Client: My target is an Abi-like protein from Micromonospora, possibly just one domain of it. The site is a stretch of helix, the loop after it, and a nearby segment from later in the chain. My binder is a nanobody.

Target sequence: MDEDEARRMIALLSPERMAPYLNRCAGNSVAAIRLYYWNIDVTRALQAHLPFFEPILRNSMAAQLATLTGRVDWWHAGALPLRKPEAARLDRALQACGPRQPSLRVGDVLTELSLGFWAALLGREYEMTLWRPALRHAFPEYRGARGPLHRDLHHLNRLRNRMAHHEPIHHRHLAADNEKIFLIMGYVSSFAATSVRANDRVPEELARKPKL

Starting nanobody: EVQLQASGGGLVQAGGSLRLSCAASGRTDDRYITAWFRQAPGKEREFVTAIFLFNGSASYTDSVKGRFTISRDNAKNTVYLEMNSLKPEDTAVYYCATVRPGSAGPISSEEFYQYWGQGTQVTVSS

The predicted pose of the binder on its target:
Amino acid sequence: MDEDEARRMIALLSPERMAPYLNRCAGNSVAAIRLYYWNIDVTRALQAHLPFFEPILRNSMAAQLATLTGRVDWWHAGALPLRKPEAARLDRALQACGPRQPSLRVGDVLTELSLGFWAALLGREYEMTLWRPALRHAFPEYRGARGPLHRDLHHLNRLRNRMAHHEPIHHRHLAADNEKIFLIMGYVSSFAATSVRANDRVPEELARKPKL
Amino acid sequence: EVQLQASGGGLVQAGGSLRLSCAASGRTDDRYITAWFRQAPGKEREFVTAIFLFNGSASYTDSVKGRFTISRDNAKNTVYLEMNSLKPEDTAVYYCATVRPGSAGPISSEEFYQYWGQGTQVTVSS
Repeated sequence: MDEDEARRMIALLSPERMAPYLNRCAGNSVAAIRLYYWNIDVTRALQAHLPFFEPILRNSMAAQLATLTGRVDWWHAGALPLRKPEAARLDRALQACGPRQPSLRVGDVLTELSLGFWAALLGREYEMTLWRPALRHAFPEYRGARGPLHRDLHHLNRLRNRMAHHEPIHHRHLAADNEKIFLIMGYVSSFAATSVRANDRVPEELARKPKL
Repeated sequence: EVQLQASGGGLVQAGGSLRLSCAASGRTDDRYITAWFRQAPGKEREFVTAIFLFNGSASYTDSVKGRFTISRDNAKNTVYLEMNSLKPEDTAVYYCATVRPGSAGPISSEEFYQYWGQGTQVTVSS
């Protein structure tokens, strides 16, 4: 792509969208467009993990909440002492499933709850009510405290949200992000982490990062 | 489309141990929840324990906590119930049941489970 083609593409994408890339590349349009394409490629490689990471994490935590409450619909009738932000997220998920009454499907509710919801349940507020009695068991290979795990999931949730909104991630320590995904997946299941890592294309994309 | 075979029952003295097995055949995967229920003579069938095959998470009725352990071997499509420190009141026909949950419901409810095995008799003498 020559400089005229790069400037034309930047105009089509908008200066606002391209600003993070232009700023990183000191205004060089060709370099900014190369970084933009690479950001797409590395995002795609990281996103390939999420159809495994999110369901595996979610299903493990949901099973522990079901065990704690005695119901697969563990959200029923205030069974968990959820704080207002998490209760509101749950309420929105239930509203999104509303037309499916009276046969509410548990899987539909779980699908409406994002990584942010599950990360929030590892917050300090839930140490005694959720972590110690139940949620620590969702991570059978983890021997650490709740706090570090919560911080790591919160960090990955921010990454996941940026990728979902097509926002720049090129500034992040992506090798560390990638390893954290597999580490936490391994806390739930070492088999899952090993299986998904066999097809990890993130190292290839990191080796291809444009020089700035 | 799922068939369950419960086995391992028998006669045992109080304080003894037994291991029950629930072997599954047909269409199974690790999304199933498998439970043990029991029915003593003249009583209604009651929940004992359940396990999530996905990750081994388990729930127990209060009267068996610390004495009974449920486990699974997904490679063999089998769920086990290890019963220790058995008491005469544990005497019952033990049934395994399973479901791939789609609808809401309590894990301890018979109606929650779709497929049921034949019972195996456990008798605990004093």

How do they meet?

Consultant: Everything I say about binding, structures and outcomes alike, comes from computed predictions, not measurements. Numbering runs sequentially along each chain, without an antibody scheme.

The binder's CDR2 loop covers the helix: F52 lies against target A63 and A66, F54 rests on target N59 and S60, and S57 hydrogen-bonds to target Q64. In CDR3, binder G102, G105 and I107 make backbone-to-backbone hydrogen bonds with target V106, V72 and G70, respectively. Binder A104, P106 and F112 sit against target D73, R71 and V72, in that order.

Client: What happens with G to E at position 105 of the binder?

Consultant: That mutant ranks far lower than the start. The glycine's backbone bonds to target V72 and D73, whereas with glutamate no reliable binding arrangement emerges. Glycine fits spaces and backbone angles that other residues cannot, so a side chain may disrupt this close approach.

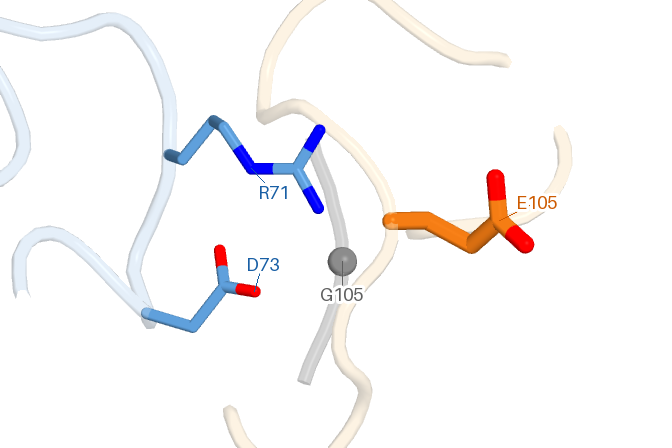
G to E at position 105 near target R71 and D73, with the old side chain gray, the new one orange and target residues blue. Dashes in these pictures mark polar contacts in a single prediction; the text goes by what most predictions agree on, which may be fewer bonds.

Client: And F to L at position 52?

Consultant: It scores far below the start. Phenylalanine covers target A63 and A66, while the leucine mutant cannot be placed with confidence. Small alanines leave a shallow, nonpolar surface on a helix, which probably suits a broad ring better than a branched chain.

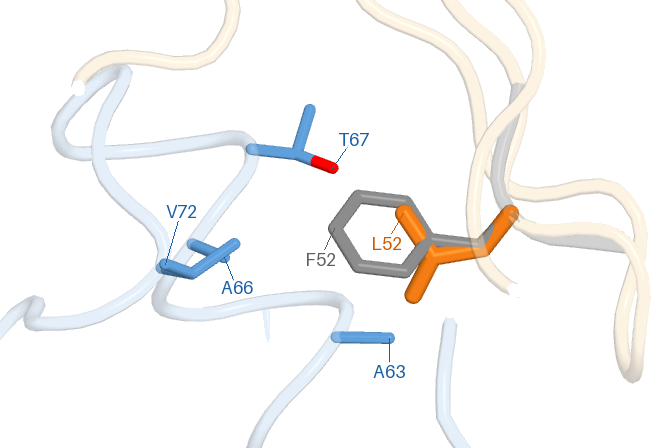
F to L at position 52, overlaid on the earlier design's pose, with target A63, A66, T67 and V72.

Client: How about S to R at position 57?

Consultant: Predicted affinity decreases sharply. Serine hydrogen-bonds to target Q64, but arginine leaves no dependable complex to inspect. My inference is that a long, charged side chain is hard to accommodate so near the helix.

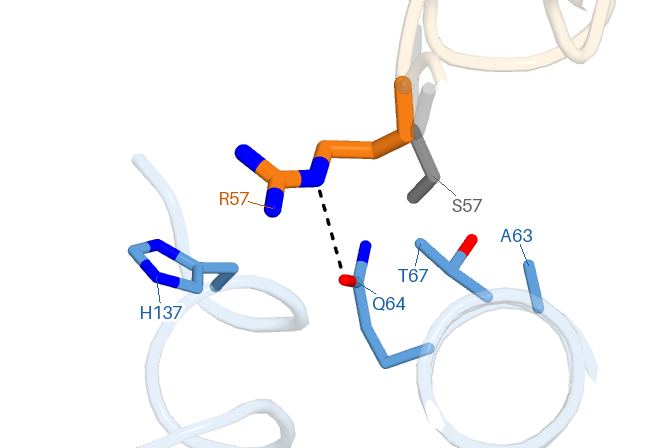
S to R at position 57, with target A63, Q64, T67 and H137.

Client: What does G to I at position 105 do?

Consultant: It ranks far worse, so the start remains the running best. The binder's placement becomes uncertain, and with it the backbone bonds to target V72 and D73. Since acidic and hydrophobic replacements both fare badly, the likely problem is losing glycine itself.

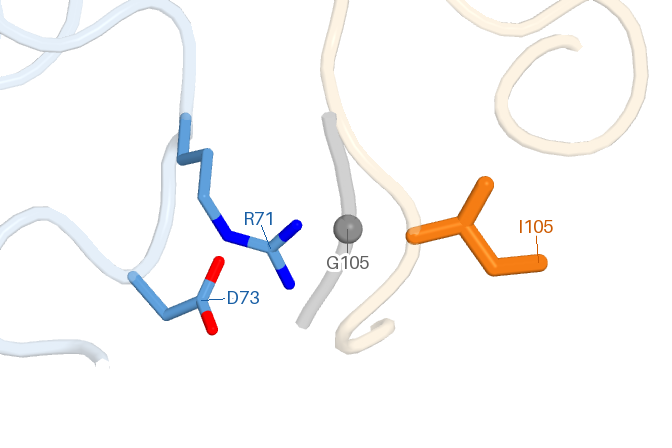
G to I at position 105, superimposed on the earlier design's pose, beside target R71 and D73.

Client: And S to A at position 57?

Consultant: This mutant ranks higher and becomes the running best. It gives up serine's hydrogen bond to target Q64, and the alanine settles against target A63. An exposed hydrogen bond competes with water, so a snug methyl contact may be worth more. Together with the arginine result, that suggests a preference for something small and nonpolar.

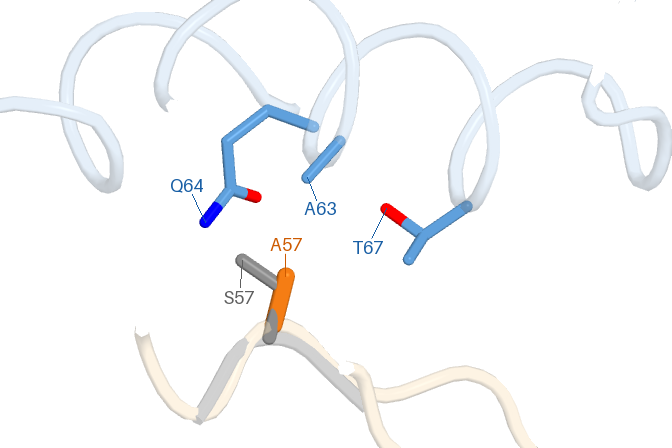
S to A at position 57, with target A63, Q64 and T67.

Client: Suppose we combine F to L at position 52, A to S at position 58 and G to K at position 102.

Consultant: The combination is expected to hurt badly. In the running best, binder F52 covers target A63, A66 and T67, binder A58 grazes target T67, and binder G102 bonds to target V106. The mutant has no trustworthy placement. Leucine at 52 was damaging alone and could account for this, so the other swaps can't be judged.

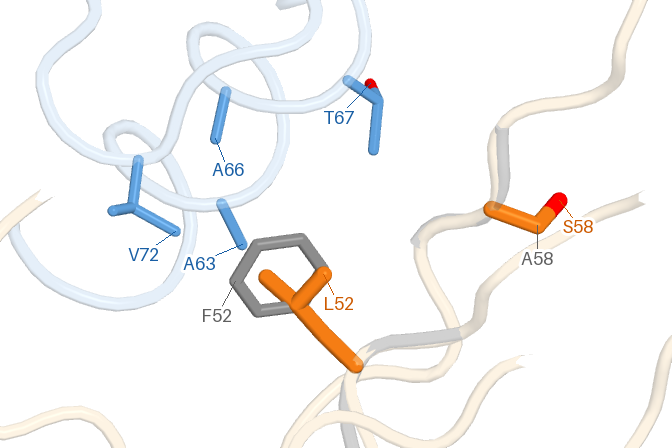
F to L at position 52 and A to S at position 58, overlaid on the earlier design's pose, with target A63, A66, T67 and V72.

Client: What about G to D at position 102?

Consultant: Predicted affinity increases, and D102 joins A57 in the running best. Both glycine and aspartate make the backbone bond to target V106, so the contacts don't explain the gain. The negative charge might complement nearby target R105, but that is conjecture.

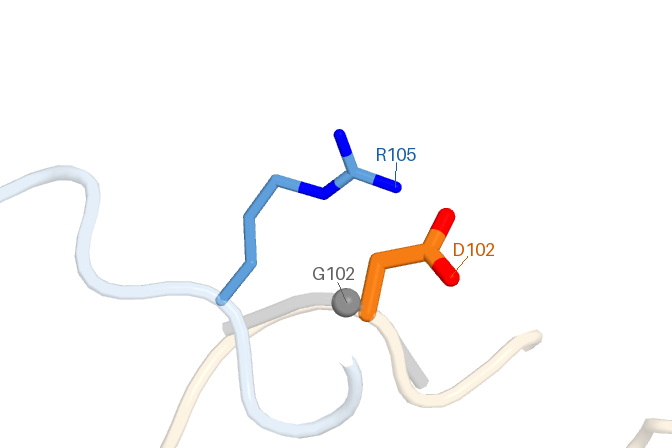
G to D at position 102, beside target R105.

Client: On that background, how does F to L at position 52 fare?

Consultant: It scores far below the running best. Leucine keeps the contact with target A63 but loses A66 and T67, and binder F54 also comes off target A63. The ring at 52 seems both to span a turn of the helix and to help seat its neighbor.

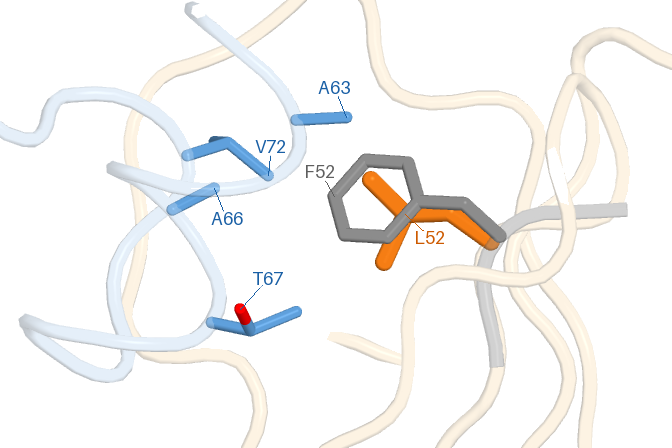
F to L at position 52, with target A63, A66, T67 and V72.

Client: What comes of A to P at position 104?

Consultant: It ranks better and is carried forward. Alanine rests on target D73, and proline keeps that contact while also reaching target L104. Proline's ring restricts the backbone too, which may hold CDR3 in a shape that suits the target's loop.

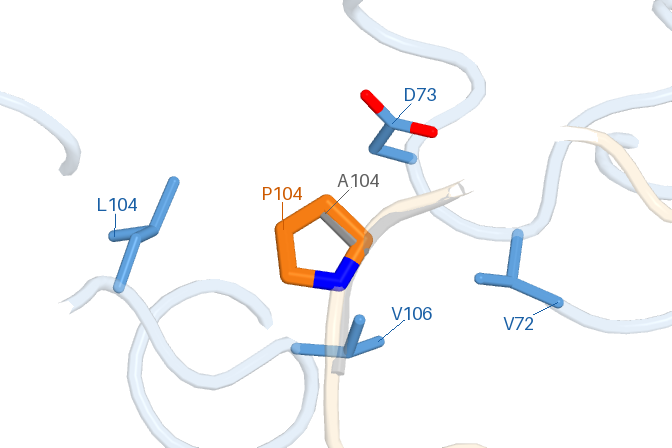
A to P at binder position 104, with target V72, D73, L104 and V106.

Client: And P to K at position 106?

Consultant: The ranking is essentially unchanged, so the running best keeps proline. Proline lies against target R71, while lysine only brushes target G70 and R71. That packing apparently contributes little, or the lysine makes up for it in some way the contacts don't show.

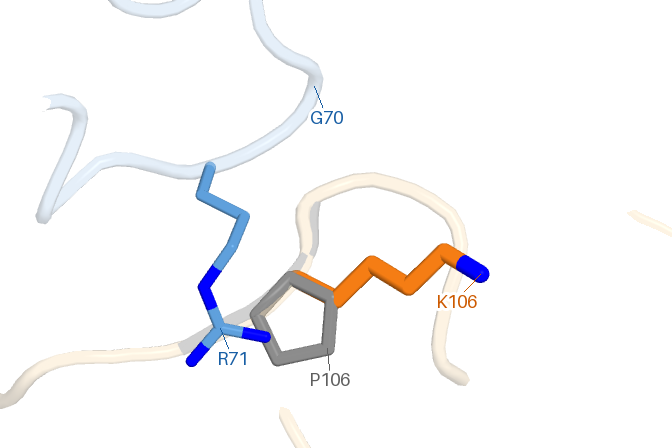
P to K at position 106, with target G70 and R71.

Client: Consider F to H at position 52, P to V at position 101 and S to T at position 103 together.

Consultant: That mutant ranks far lower. Histidine holds only target A63, losing A66 and T67. Binder positions 101 and 103 just skim target V72 and V106, before and after. Binder D102 gains hydrogen bonds to the backbone of target V106 and G107, but binder F54 loses target S60 and binder P104 loses target L104. I suspect the smaller, more polar ring at 52, though that swap isn't isolated.

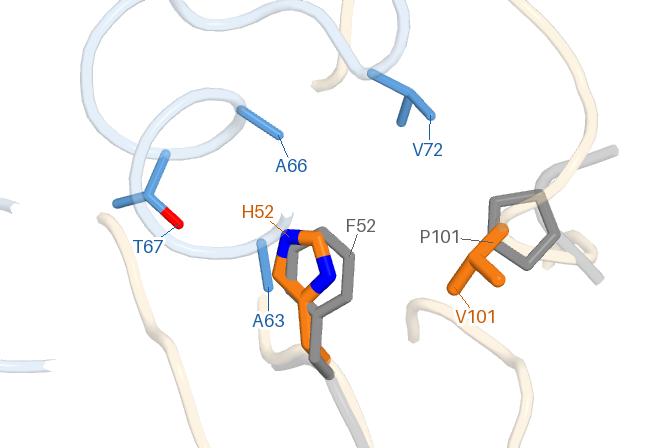
F to H at position 52 and P to V at position 101, with target A63, A66, T67 and V72.

Client: What about S to M at position 59, S to Y at position 103 and I to L at position 107?

Consultant: Together they score above the running best, and all three are kept. Both serines made only glancing contact. Now binder M59 lies on target T67 and G70, while binder Y103 rests against target S103 and R105 and hydrogen-bonds to that arginine. Binder L107 retains the backbone bond and packing with target G70, but gives up isoleucine's contacts with target A66, R71 and V72. Binder P104 also loses target L104. The longer reach at 59 and 103 plausibly outweighs those losses, but no single swap can take the credit.

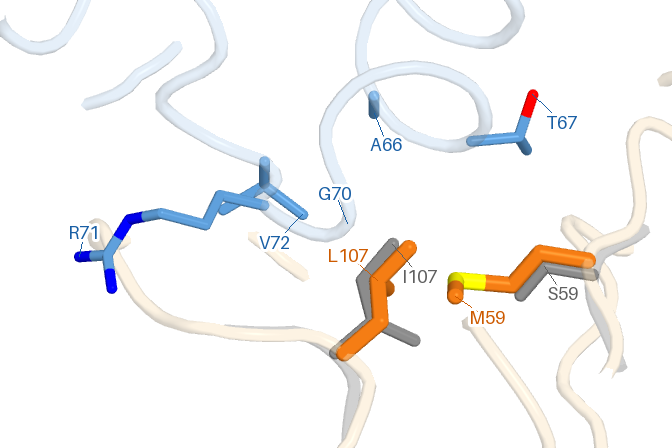
I to L at position 107 and S to M at position 59, with target A66, T67, G70, R71 and V72.

Client: And Y to R at position 103, L to V at position 107 and F to N at position 112?

Consultant: This set ranks worse and is dropped. Arginine loses tyrosine's contacts with target S103 and R105, merely grazing target V72 and V106. Asparagine has no stable contact where phenylalanine met target V72. Valine keeps its hold on target G70 and adds R71, and binder P104 regains target L104. Losing the aromatic rings, or putting a positive charge near target R105, may be responsible, but the effects can't be separated.

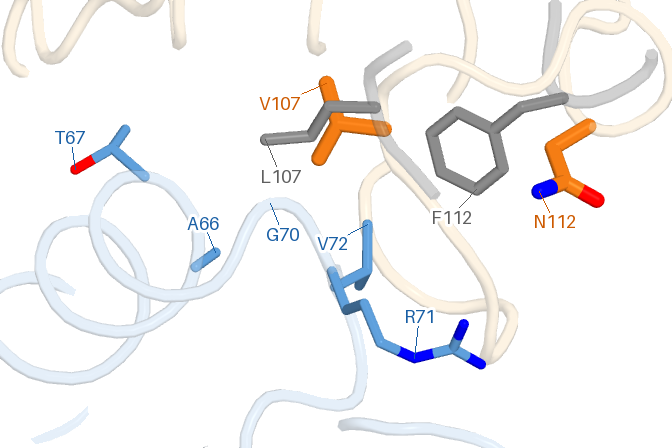
L to V at position 107 and F to N at position 112, with target A66, T67, G70, R71 and V72.

Client: How does F to P at position 52 compare?

Consultant: Predicted affinity decreases steeply. Of target A63, A66 and T67, proline reaches only A63. Binder F54 and A57 both leave target A63, and binder M59 leaves target T67. Instead, binder N55 meets target P140 and binder A57 meets target H137, which suggests that CDR2 shifts away from its seat on the helix.

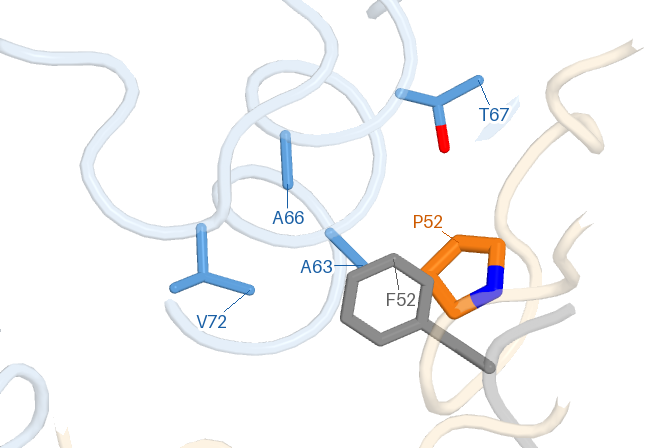
F to P at position 52, with target A63, A66, T67 and V72.

Client: What does P to Q at position 104 do?

Consultant: That swap is expected to hurt, so proline stays. Glutamine keeps the contact with target D73 and even adds target W75, so the contacts alone don't account for it. Proline outranks both alanine and glutamine here, which fits the idea that backbone restraint matters more than added contact.

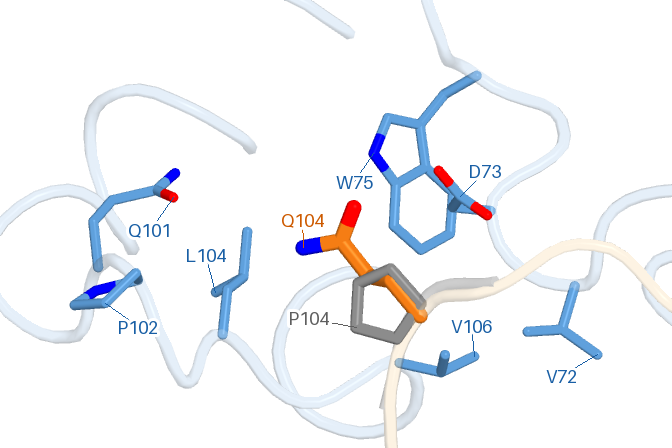
P to Q at binder position 104, with target V72, D73, W75, Q101, P102, L104 and V106.

Client: And F to I at position 52, D to H at position 102 and P to L at position 104?

Consultant: The mutant ranks far below the running best. Beforehand, binder F52 covers target A63, A66 and T67, binder D102 bonds to target V106, and binder P104 rests on target D73. Afterwards, the complex is too uncertain to read. Each swap removes a residue that earlier comparisons favor, so any or all could contribute.

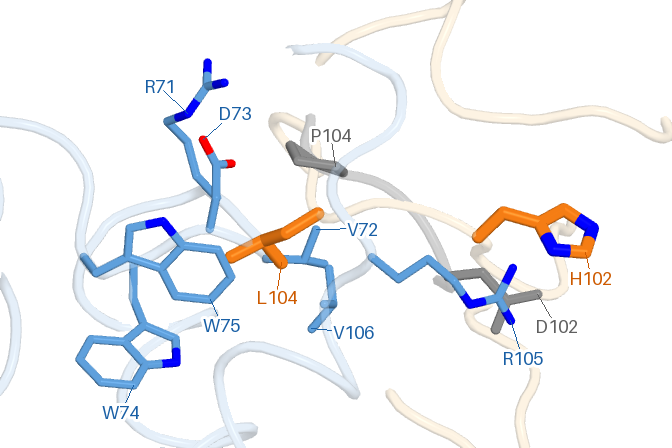
P to L at position 104 and D to H at position 102, overlaid on the earlier design's pose, with target R71, V72, D73, W74, W75, R105 and V106.

Client: Which design comes out best overall?

Consultant: The one carrying S to A at position 57, S to M at position 59, G to D at position 102, S to Y at position 103, A to P at position 104 and I to L at position 107. It ranks far higher than the start, and its interface is predicted with confidence.

Final nanobody: EVQLQASGGGLVQAGGSLRLSCAASGRTDDRYITAWFRQAPGKEREFVTAIFLFNGAAMYTDSVKGRFTISRDNAKNTVYLEMNSLKPEDTAVYYCATVRPDYPGPLSSEEFYQYWGQGTQVTVSS

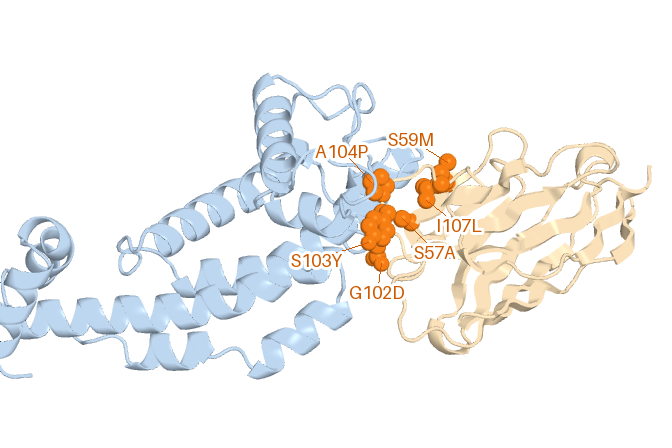
The whole final complex, with the target pale blue, the binder pale orange and side chains that differ from the start as orange spheres.

Client: So what does this target want from a binder?

Consultant: On the helix, the predictions favor a broad, nonpolar ring at binder position 52, with phenylalanine covering target A63, A66 and T67. Binder F54 lies alongside, and position 57 does best with a small alanine.

In CDR3, they favor backbone hydrogen bonds to target G70, V72 and V106, with aspartate at binder position 102, rigid proline at 104 and glycine at 105. Binder M59, Y103 and L107 are favored as a group, offering long nonpolar side chains and a hydrogen-bonding ring. Keeping binder F112 against target V72 looks prudent, though its role isn't isolated, and binder position 106 tolerates lysine.

The predictions argue against smaller or branched replacements at binder position 52, arginine at 57, glutamine at 104 and bulky side chains at 105.